# Fitting a minibinder to a pentatricopeptide repeat protein

How does a binder cover a greasy helical surface while satisfying the charged and polar groups around it? That is the problem on this chloroplastic pentatricopeptide repeat-containing protein from the NPAAA clade. All structures and outcomes here are computed, with nothing measured at the bench.

Target sequence: MEKQEGGGDFRTEASELFNSTEADVKKSMCNCLIDLCVSLDVPDRARDLLDLGLTLEIYPDIQSRSQAKWSLHLKRLSVGAALTALSVWISDLSKALELGEELPPLLGINTGGGKHRFSDKVLPTVFESYLKELKAPFHKDANKAGWFLATSEAATSRLQSRGSTVALPQ

Starting binder, 72 residues: MSDSDDDDEEEEEFIRELSNMFKDYASLRALKLLYRLFKLIFAPLNLSEEELEEQFIAFPAKFKKNLEQQQQ

Modelled complex:
């Protein structure tokens, strides 16, 4: 059943583009396309591109889990890709809670920026403002530059308090 | 939608003119695929063809900047 205008499926067209793009350029292309979608307020397209980038291994695995902490690693993502990844990750955490999964004691967001004075601070700066605006329970870690941490208790309370939805900037 | 030879010819010329801006990064085939994807991304916004082309023309500079940052 495919009686739609506009021709081919968005993910199919994006996949053809990436397959026709050299490996050393794929990540920059994907980042720029996600940023475009975010700037145009078409977050479904941004999420599709992010998921495709992960599936095609254009992006490395951006999540890590240990018994003590689950982390989202946003280093080297564009701003729009990072915001999209956060939105998806928060949604996944909310779904895990609905299914009764037990979260670890800590949740972390690594925005990069390094410990050196001249490291790129774009993502840490954007995320400090963004998380504050959302009143999210993530706080800048004094010991590790670019990290934002939350206890799972605080995150659980925030996520369950009205069935709230975290969308990429809305 | 419009599959006339005139529309195809105009689109081909547009893409070829942009190829100089992209030729170090993408083949002509990749540029054609990118433009088709742009149409899909912008479809909900109902842009005129001129507005869509303006958006596409601006993309090479943003792409080049991102690529240079990736290389560090």
């Amino acid at each position: 059943m495919e009686k739609q205008e506009g021709g081919g499926d968005f993910r199919t067209e994006a996949s053809e583009l990436f397959n026709s793009t050299e490996a050393d350029v794929k990540k920059s292309m994907c980042n720029c396309l996600i940023d475009l979608c975010v700037s145009l307020d078409v977050p479904d397209r941004a999420r599709d591109l992010l998921d495709l980038g992960l599936t095609l291994e254009i992006y490395p695995d951006i999540q890590s889990r240990s018994q003590a902490k689950w982390s989202l690693h946003l280093k080297r993502l564009s701003v729009g890709a990072a915001l999209t990844a956060l939105s998806v990750w928060i949604s996944d955490l909310s779904k895990a809670l609905e299914l009764g999964e037990e979260l670890p004691p800590l949740l972390g967001i690594n925005t990069g920026g390094g410990k050196h004075r001249f490291s790129d601070k774009v993502l840490p700066t954007v995320f400090e403002s963004y998380l504050k605006e959302l009143k999210a329970p993530f706080h800048k870690d004094a010991n590790k530059a670019g990290w934002f941490l939350a206890t799972s208790e605080a995150a659980t309370s925030r996520l369950q308090s009205r069935g709230s939805t975290v969308a990429l900037p809305q | 939608m419009s599959d006339s030879d005139d529309d195809d010819e105009e689109e081909e010329e547009f893409i070829r003119e942009l190829s100089n801006m992209f030729k170090d990064y993408a083949s002509l085939r990749a540029l054609k695929l990118l433009y088709r994807l742009f149409k899909l991304i912008f479809a909900p916004l109902n842009l005129s063809e001129e507005e869509l082309e303006e958006q596409f023309i601006a993309f090479p500079a943003k792409f080049k900047k991102n690529l240079e940052q990736q290389q560090q």

Each candidate makes substitutions in the incumbent, the best binder so far, and is compared with it.

## Helix 2 and the nonpolar patch

Do Y to F at position 25 and I to V at position 41 raise binding? Binder Y25 grazes target V25; I41 rests on target F10, L36 and C37.

Result: No, predicted binding falls. F25 has no steady contact, and V41 trades target L36 and C37 for R45 and L49. The shorter side chain may fit this patch less well.

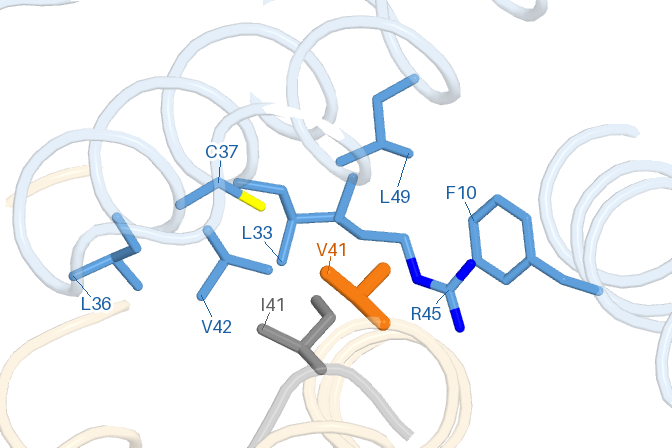
I to V at position 41 near target F10, L36 and C37, with the old side chain gray, the new orange and target residues blue. Each close-up shows one of several predicted models, with close polar atoms joined by dashes; the discussion ignores those that don't recur across predictions.

I to K at position 41 and L to M at position 67: keep or toss? I41 covers target F10, L36 and C37; L67 meets target V25 and S28.

Result: Toss; predicted binding drops sharply, and the complex cannot be modelled reliably. Burying lysine's charge among nonpolar groups is a plausible cause.

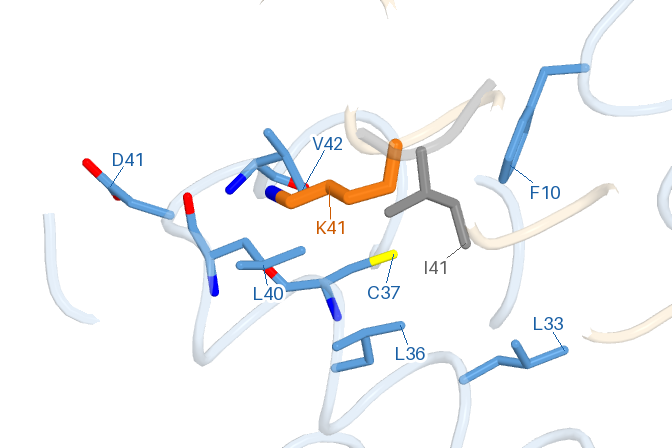
I to K at position 41, overlaid on the incumbent's pose near target F10, L36 and C37.

What happens with L to V at position 33, R to F at position 36 and I to V at position 41? Binder L33 touches target E16 and L17, R36 pairs with target E13, and I41 covers target F10, L36 and C37.

Result: Binding probably deteriorates greatly. V33 and F36 both meet target L17, while V41 again moves toward target R45. Phenylalanine cannot replace the salt bridge, which may contribute.

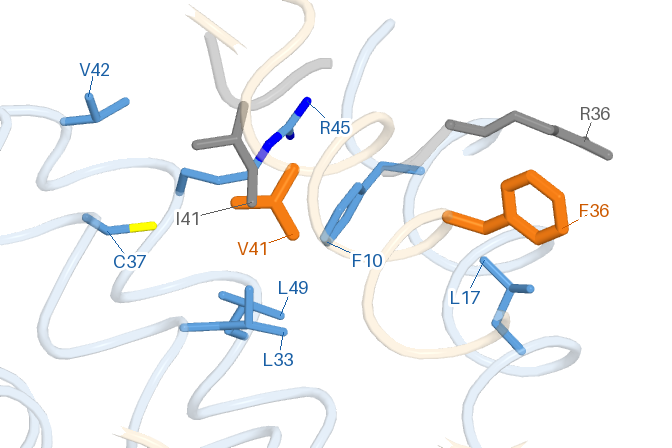
I to V at position 41 and R to F at position 36, with target F10, L17 and R45.

Are L to Y at positions 33 and 37 and F to T at position 38 worth making? The old residues touch target E16 and L17; F10, E13, A14 and L33; and L36, respectively.

Result: Probably not; a large fall is predicted, with no dependable arrangement of the chains. Two tyrosines may crowd the surface while threonine leaves a gap.

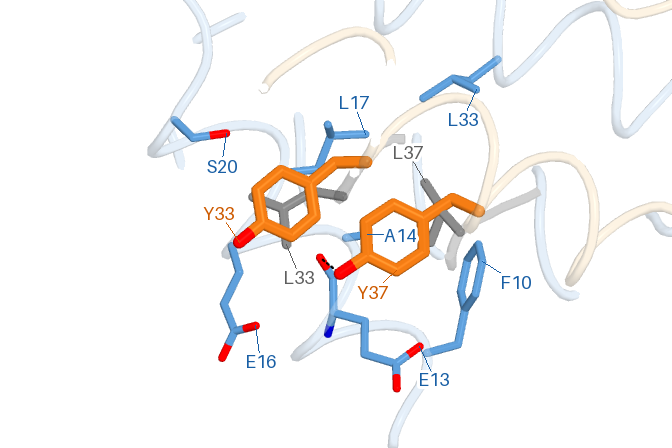
L to Y at positions 37 and 33, with target F10, E13 and L17.

## Helix 3 and its neighbors

Do L to I at position 34 and Q to R at position 70 raise binding? L34 contacts target L17, M29 and L33; Q70 lies against target K27 and hydrogen-bonds to the backbone of D24 and S28.

Result: No, predicted binding is much lower and the placement uncertain. Arginine may repel target K27, or isoleucine's earlier branch may fit poorly.

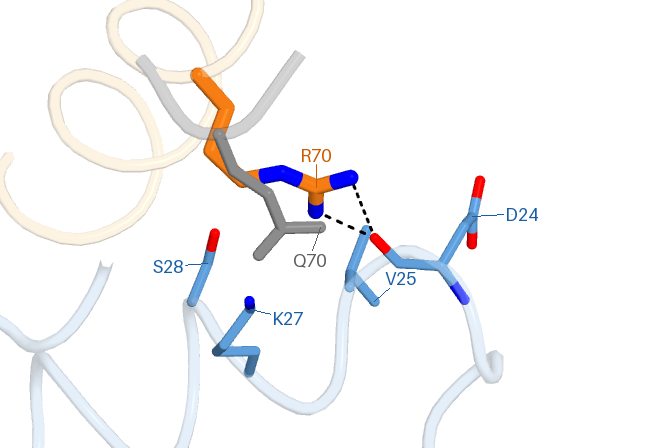
Q to R at position 70, with target D24, K27 and S28.

L to M at position 34 and L to W at position 67: keep or toss? L34 sits against target L17, M29 and L33, and L67 against target V25 and S28.

Result: Toss; modelled binding worsens. M34 loses target L33. W67 retains target V25 but no longer packs against S28, and binder F63 loses its backbone hydrogen bond there. Both replacements seem less snug.

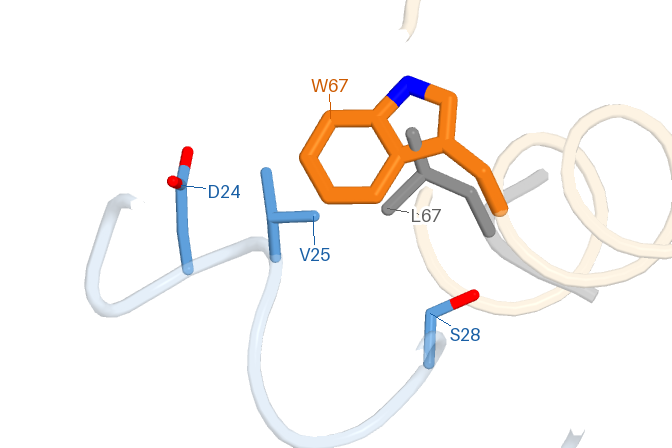
L to W at position 67, with target V25 and S28.

What happens with L to V at position 37 and F to L at position 63? L37 touches target F10, E13, A14 and L33; F63 touches target V25, S28, M29 and C32.

Result: Binding probably improves, and this becomes the incumbent. V37 exchanges target L33 for L17, and L63 gives up target C32. Smaller nonpolar side chains may let the helices settle better, though neither is tested alone.

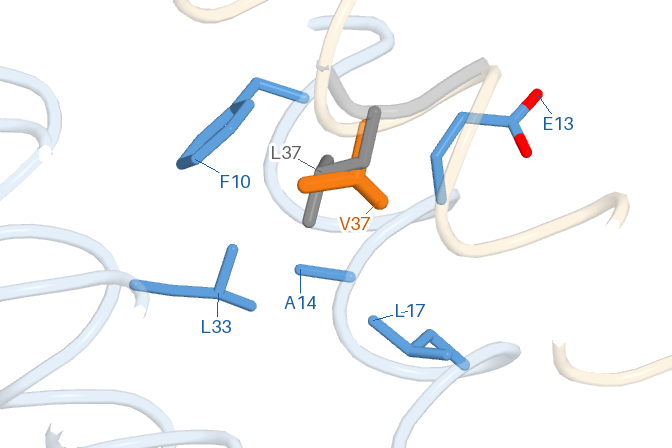
L to V at position 37, with target F10, A14 and L17.

Are L to V at position 67 and Q to R at position 71 worthwhile? L67 meets target V25 and S28; Q71 has no lasting contact.

Result: Not for binding; little change is expected, so the incumbent stays. V67 keeps only target V25, and R71 pairs with target D24. An exposed salt bridge may add little because water competes for both charges.

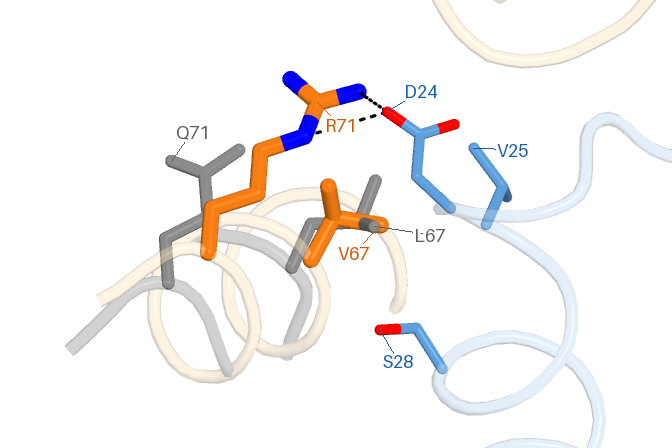
L to V at position 67 and Q to R at position 71, with target D24 and V25.

Do A to L at position 26, A to D at position 30 and L to V at position 67 raise binding? A26 has no steady partner, A30 touches target S20, and L67 touches target V25 and S28.

Result: No, predicted binding is flat. L26 brushes target M29, D30 hydrogen-bonds to target S20, and V67 holds target V25. These edge positions appear tolerant.

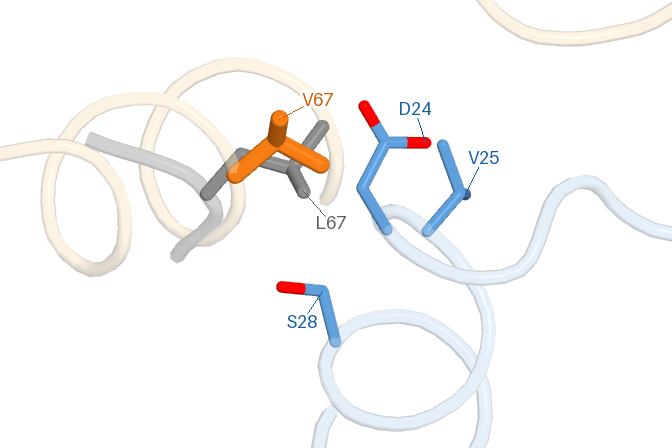
L to V at position 67, with target V25 and S28.

## Around binder position 40

L to R at position 40 and N to K at position 66: keep or toss? L40 lies on target F10 and E13; N66 hydrogen-bonds to target S28 and touches C32.

Result: Toss; predicted binding falls steeply, and the binder shifts. R40 preserves its packing and adds a salt bridge to target E13, whereas K66 only skims target C32. Losing asparagine's hydrogen bond is the likelier problem.

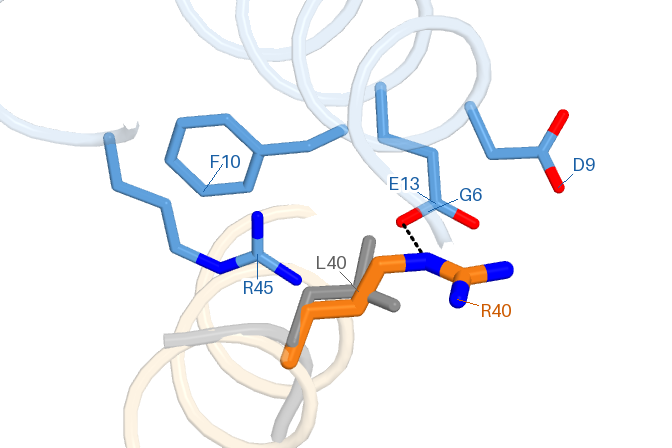
L to R at position 40, with target F10 and E13.

What happens with L to V at position 34, L to Y at position 40 and L to W at position 67? These leucines touch target L17, M29 and L33; F10 and E13; and V25 and S28, respectively.

Result: Binding probably deteriorates badly. Y40 reaches target G8 and D9, but V34 loses target L33 and binder V37 loses target F10. Gains at the edge may not repay looser central packing.

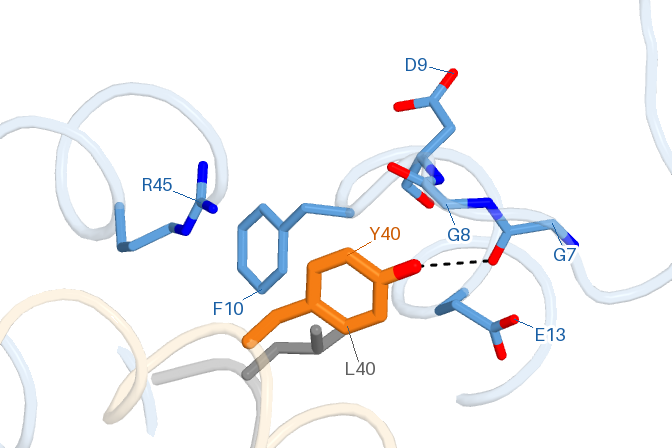
L to Y at position 40, with target G8, D9 and F10.

Are L to S at position 45, L to F at position 63 and L to M at position 67 worthwhile? L45 contacts target L40; L63 and L67 share target V25 and S28, with L63 also on M29.

Result: Probably not; binding is predicted to fall. F63 and M67 keep the same partners, while S45 loses contact. Uncovering target L40 may matter, as may phenylalanine's bulk.

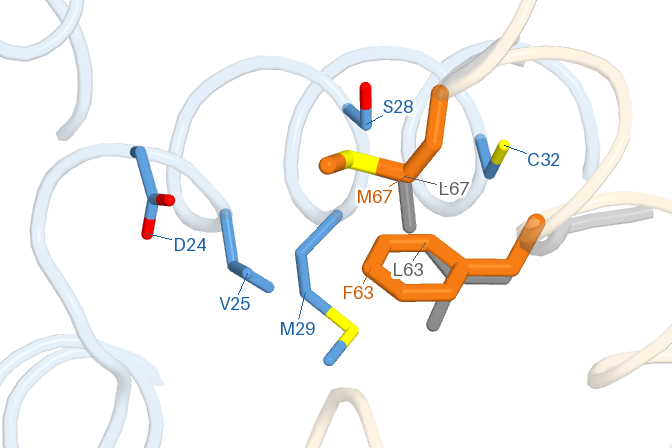
L to F at position 63 and L to M at position 67, with target V25, S28 and M29.

Do L to E at position 34, L to I at position 40 and L to A at position 67 raise binding? The leucines cover target L17, M29 and L33; F10 and E13; and V25 and S28, respectively.

Result: No, predicted binding plunges and the binder moves. I40 keeps its partners, but E34 and A67 disengage. Glutamate probably suits the greasy center poorly.

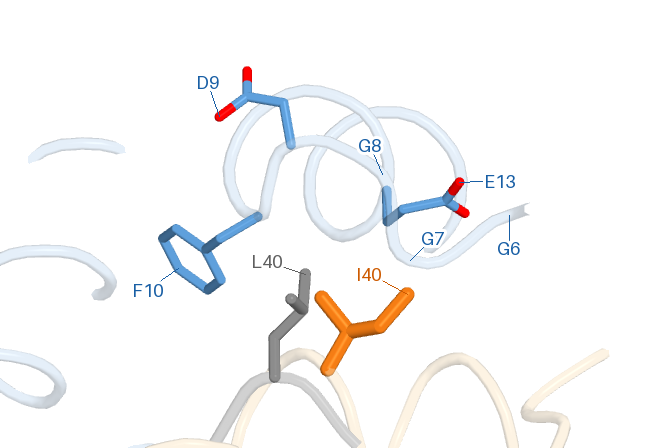
L to I at position 40, with target F10 and E13.

## Across both contact helices

A to T at position 30, F to M at position 42 and L to V at position 67: keep or toss? A30 touches target S20, F42 target L36 and L40, and L67 target V25 and S28.

Result: Predicted binding is about level, so the incumbent remains. T30 hydrogen-bonds to target S20 as binder R29 lets go, perhaps an even trade. M42 retains target L40, and V67 target V25.

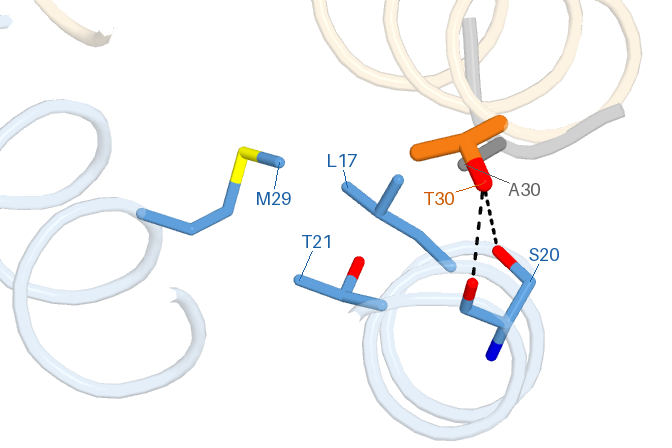
A to T at position 30, with target S20 and T21.

What happens with L to R at position 34, R to K at position 36 and F to E at position 59? L34 and F59 share target M29 and L33; R36 pairs with target E13 and E16.

Result: Binding probably collapses, and no trustworthy complex emerges. Two new charges facing the nonpolar center are the likely reason.

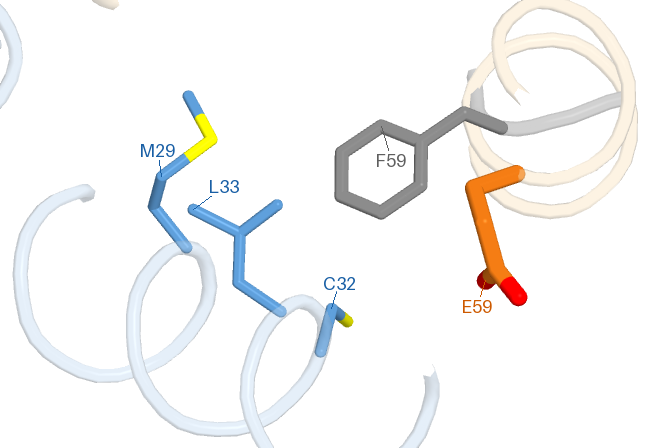
F to E at position 59, overlaid on the incumbent's pose near target M29, C32 and L33.

Are R to N at position 29, A to V at position 30 and L to R at position 40 worthwhile? R29 hydrogen-bonds to target S20, A30 touches it, and L40 meets target F10 and E13.

Result: Not for binding; no real change is expected, and none is retained. V30 stays on target S20, which N29 hardly reaches. R40 pairs with target E13 and hydrogen-bonds to the G6 and G8 backbone, possibly offsetting that loss.

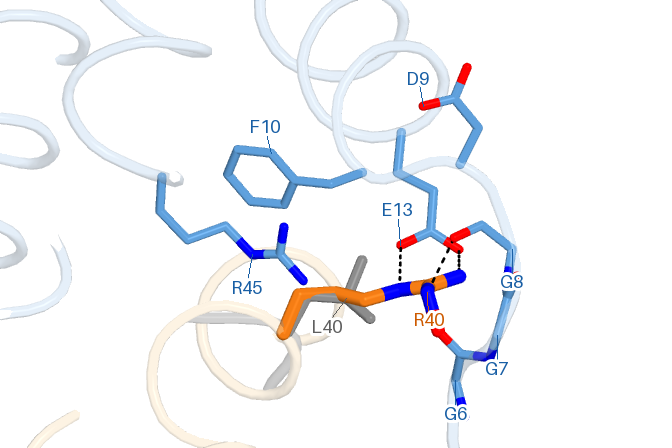
L to R at position 40, with target G6, G8 and E13.

Do L to R at position 40 and Q to E at positions 55 and 70 raise binding? L40 covers target F10 and E13, Q55 has no steady partner, and Q70 grazes target K27, S28, N31 and R76.

Result: Yes, predicted binding rises, making this the incumbent. R40 pairs with target E13 and hydrogen-bonds to the E5 backbone, E70 pairs with target K27, and E55 rests on target L36. Matching charges at both ends probably helps, though individual contributions are unresolved.

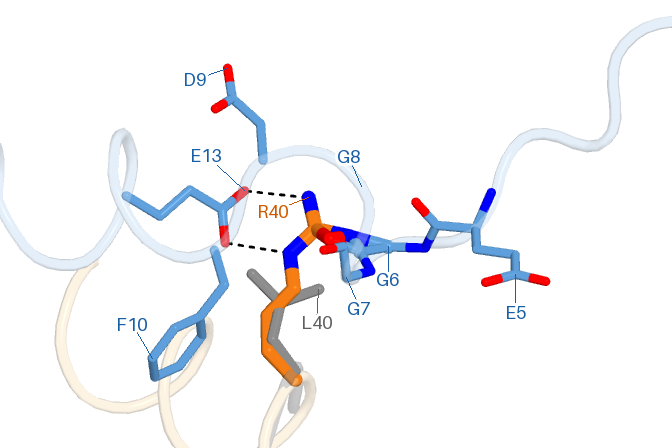
L to R at position 40, with target E5, F10 and E13.

L to Q at position 45 and E to Q at position 55: keep or toss? L45 touches target L40 and V42; E55 touches target L36.

Result: Toss; modelled binding worsens. Q45 keeps only target L40, and Q55 loses contact. Either thinner nonpolar coverage or the missing glutamate could be responsible.

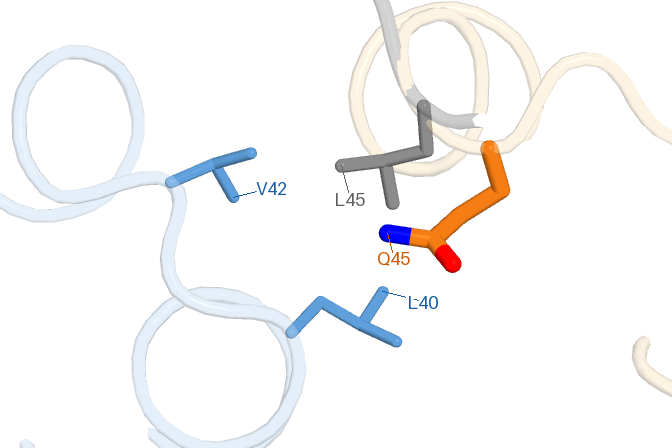
L to Q at position 45, with target L40 and V42.

## What this target wants

The best design carries V37, R40, E55, L63 and E70. Its interface is modelled with confidence, and it is predicted to bind far better than the start.

Final sequence: MSDSDDDDEEEEEFIRELSNMFKDYASLRALKLLYRVFKRIFAPLNLSEEELEEEFIAFPAKLKKNLEQEQQ

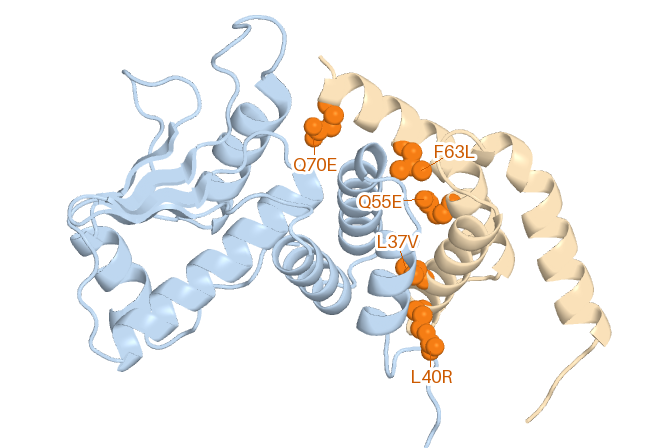
The final complex, with the target pale blue, the binder pale orange and side chains changed from the start as orange spheres.

The predictions favor a closely fitted nonpolar center: binder L34, V37, F38, I41, F59 and L63 over target F10, L17, M29, C32, L33, L36 and C37. Binder L45 extends that cover to target L40 and V42.

At the rim they favor complementary polar groups: binder R36 and R40 facing target E16 and E13, E70 facing target K27, and N66 hydrogen-bonding to target S28. Position 30 tolerates several side chains, and position 67 accepts valine.

They disfavor charges at binder positions 34, 41 and 59, polar residues at 45, lysine at 66, and large aromatics at 33, 37 and 67. Every candidate that replaces L34 or I41 fares worse. Since substitutions always come in groups, these preferences remain inferences.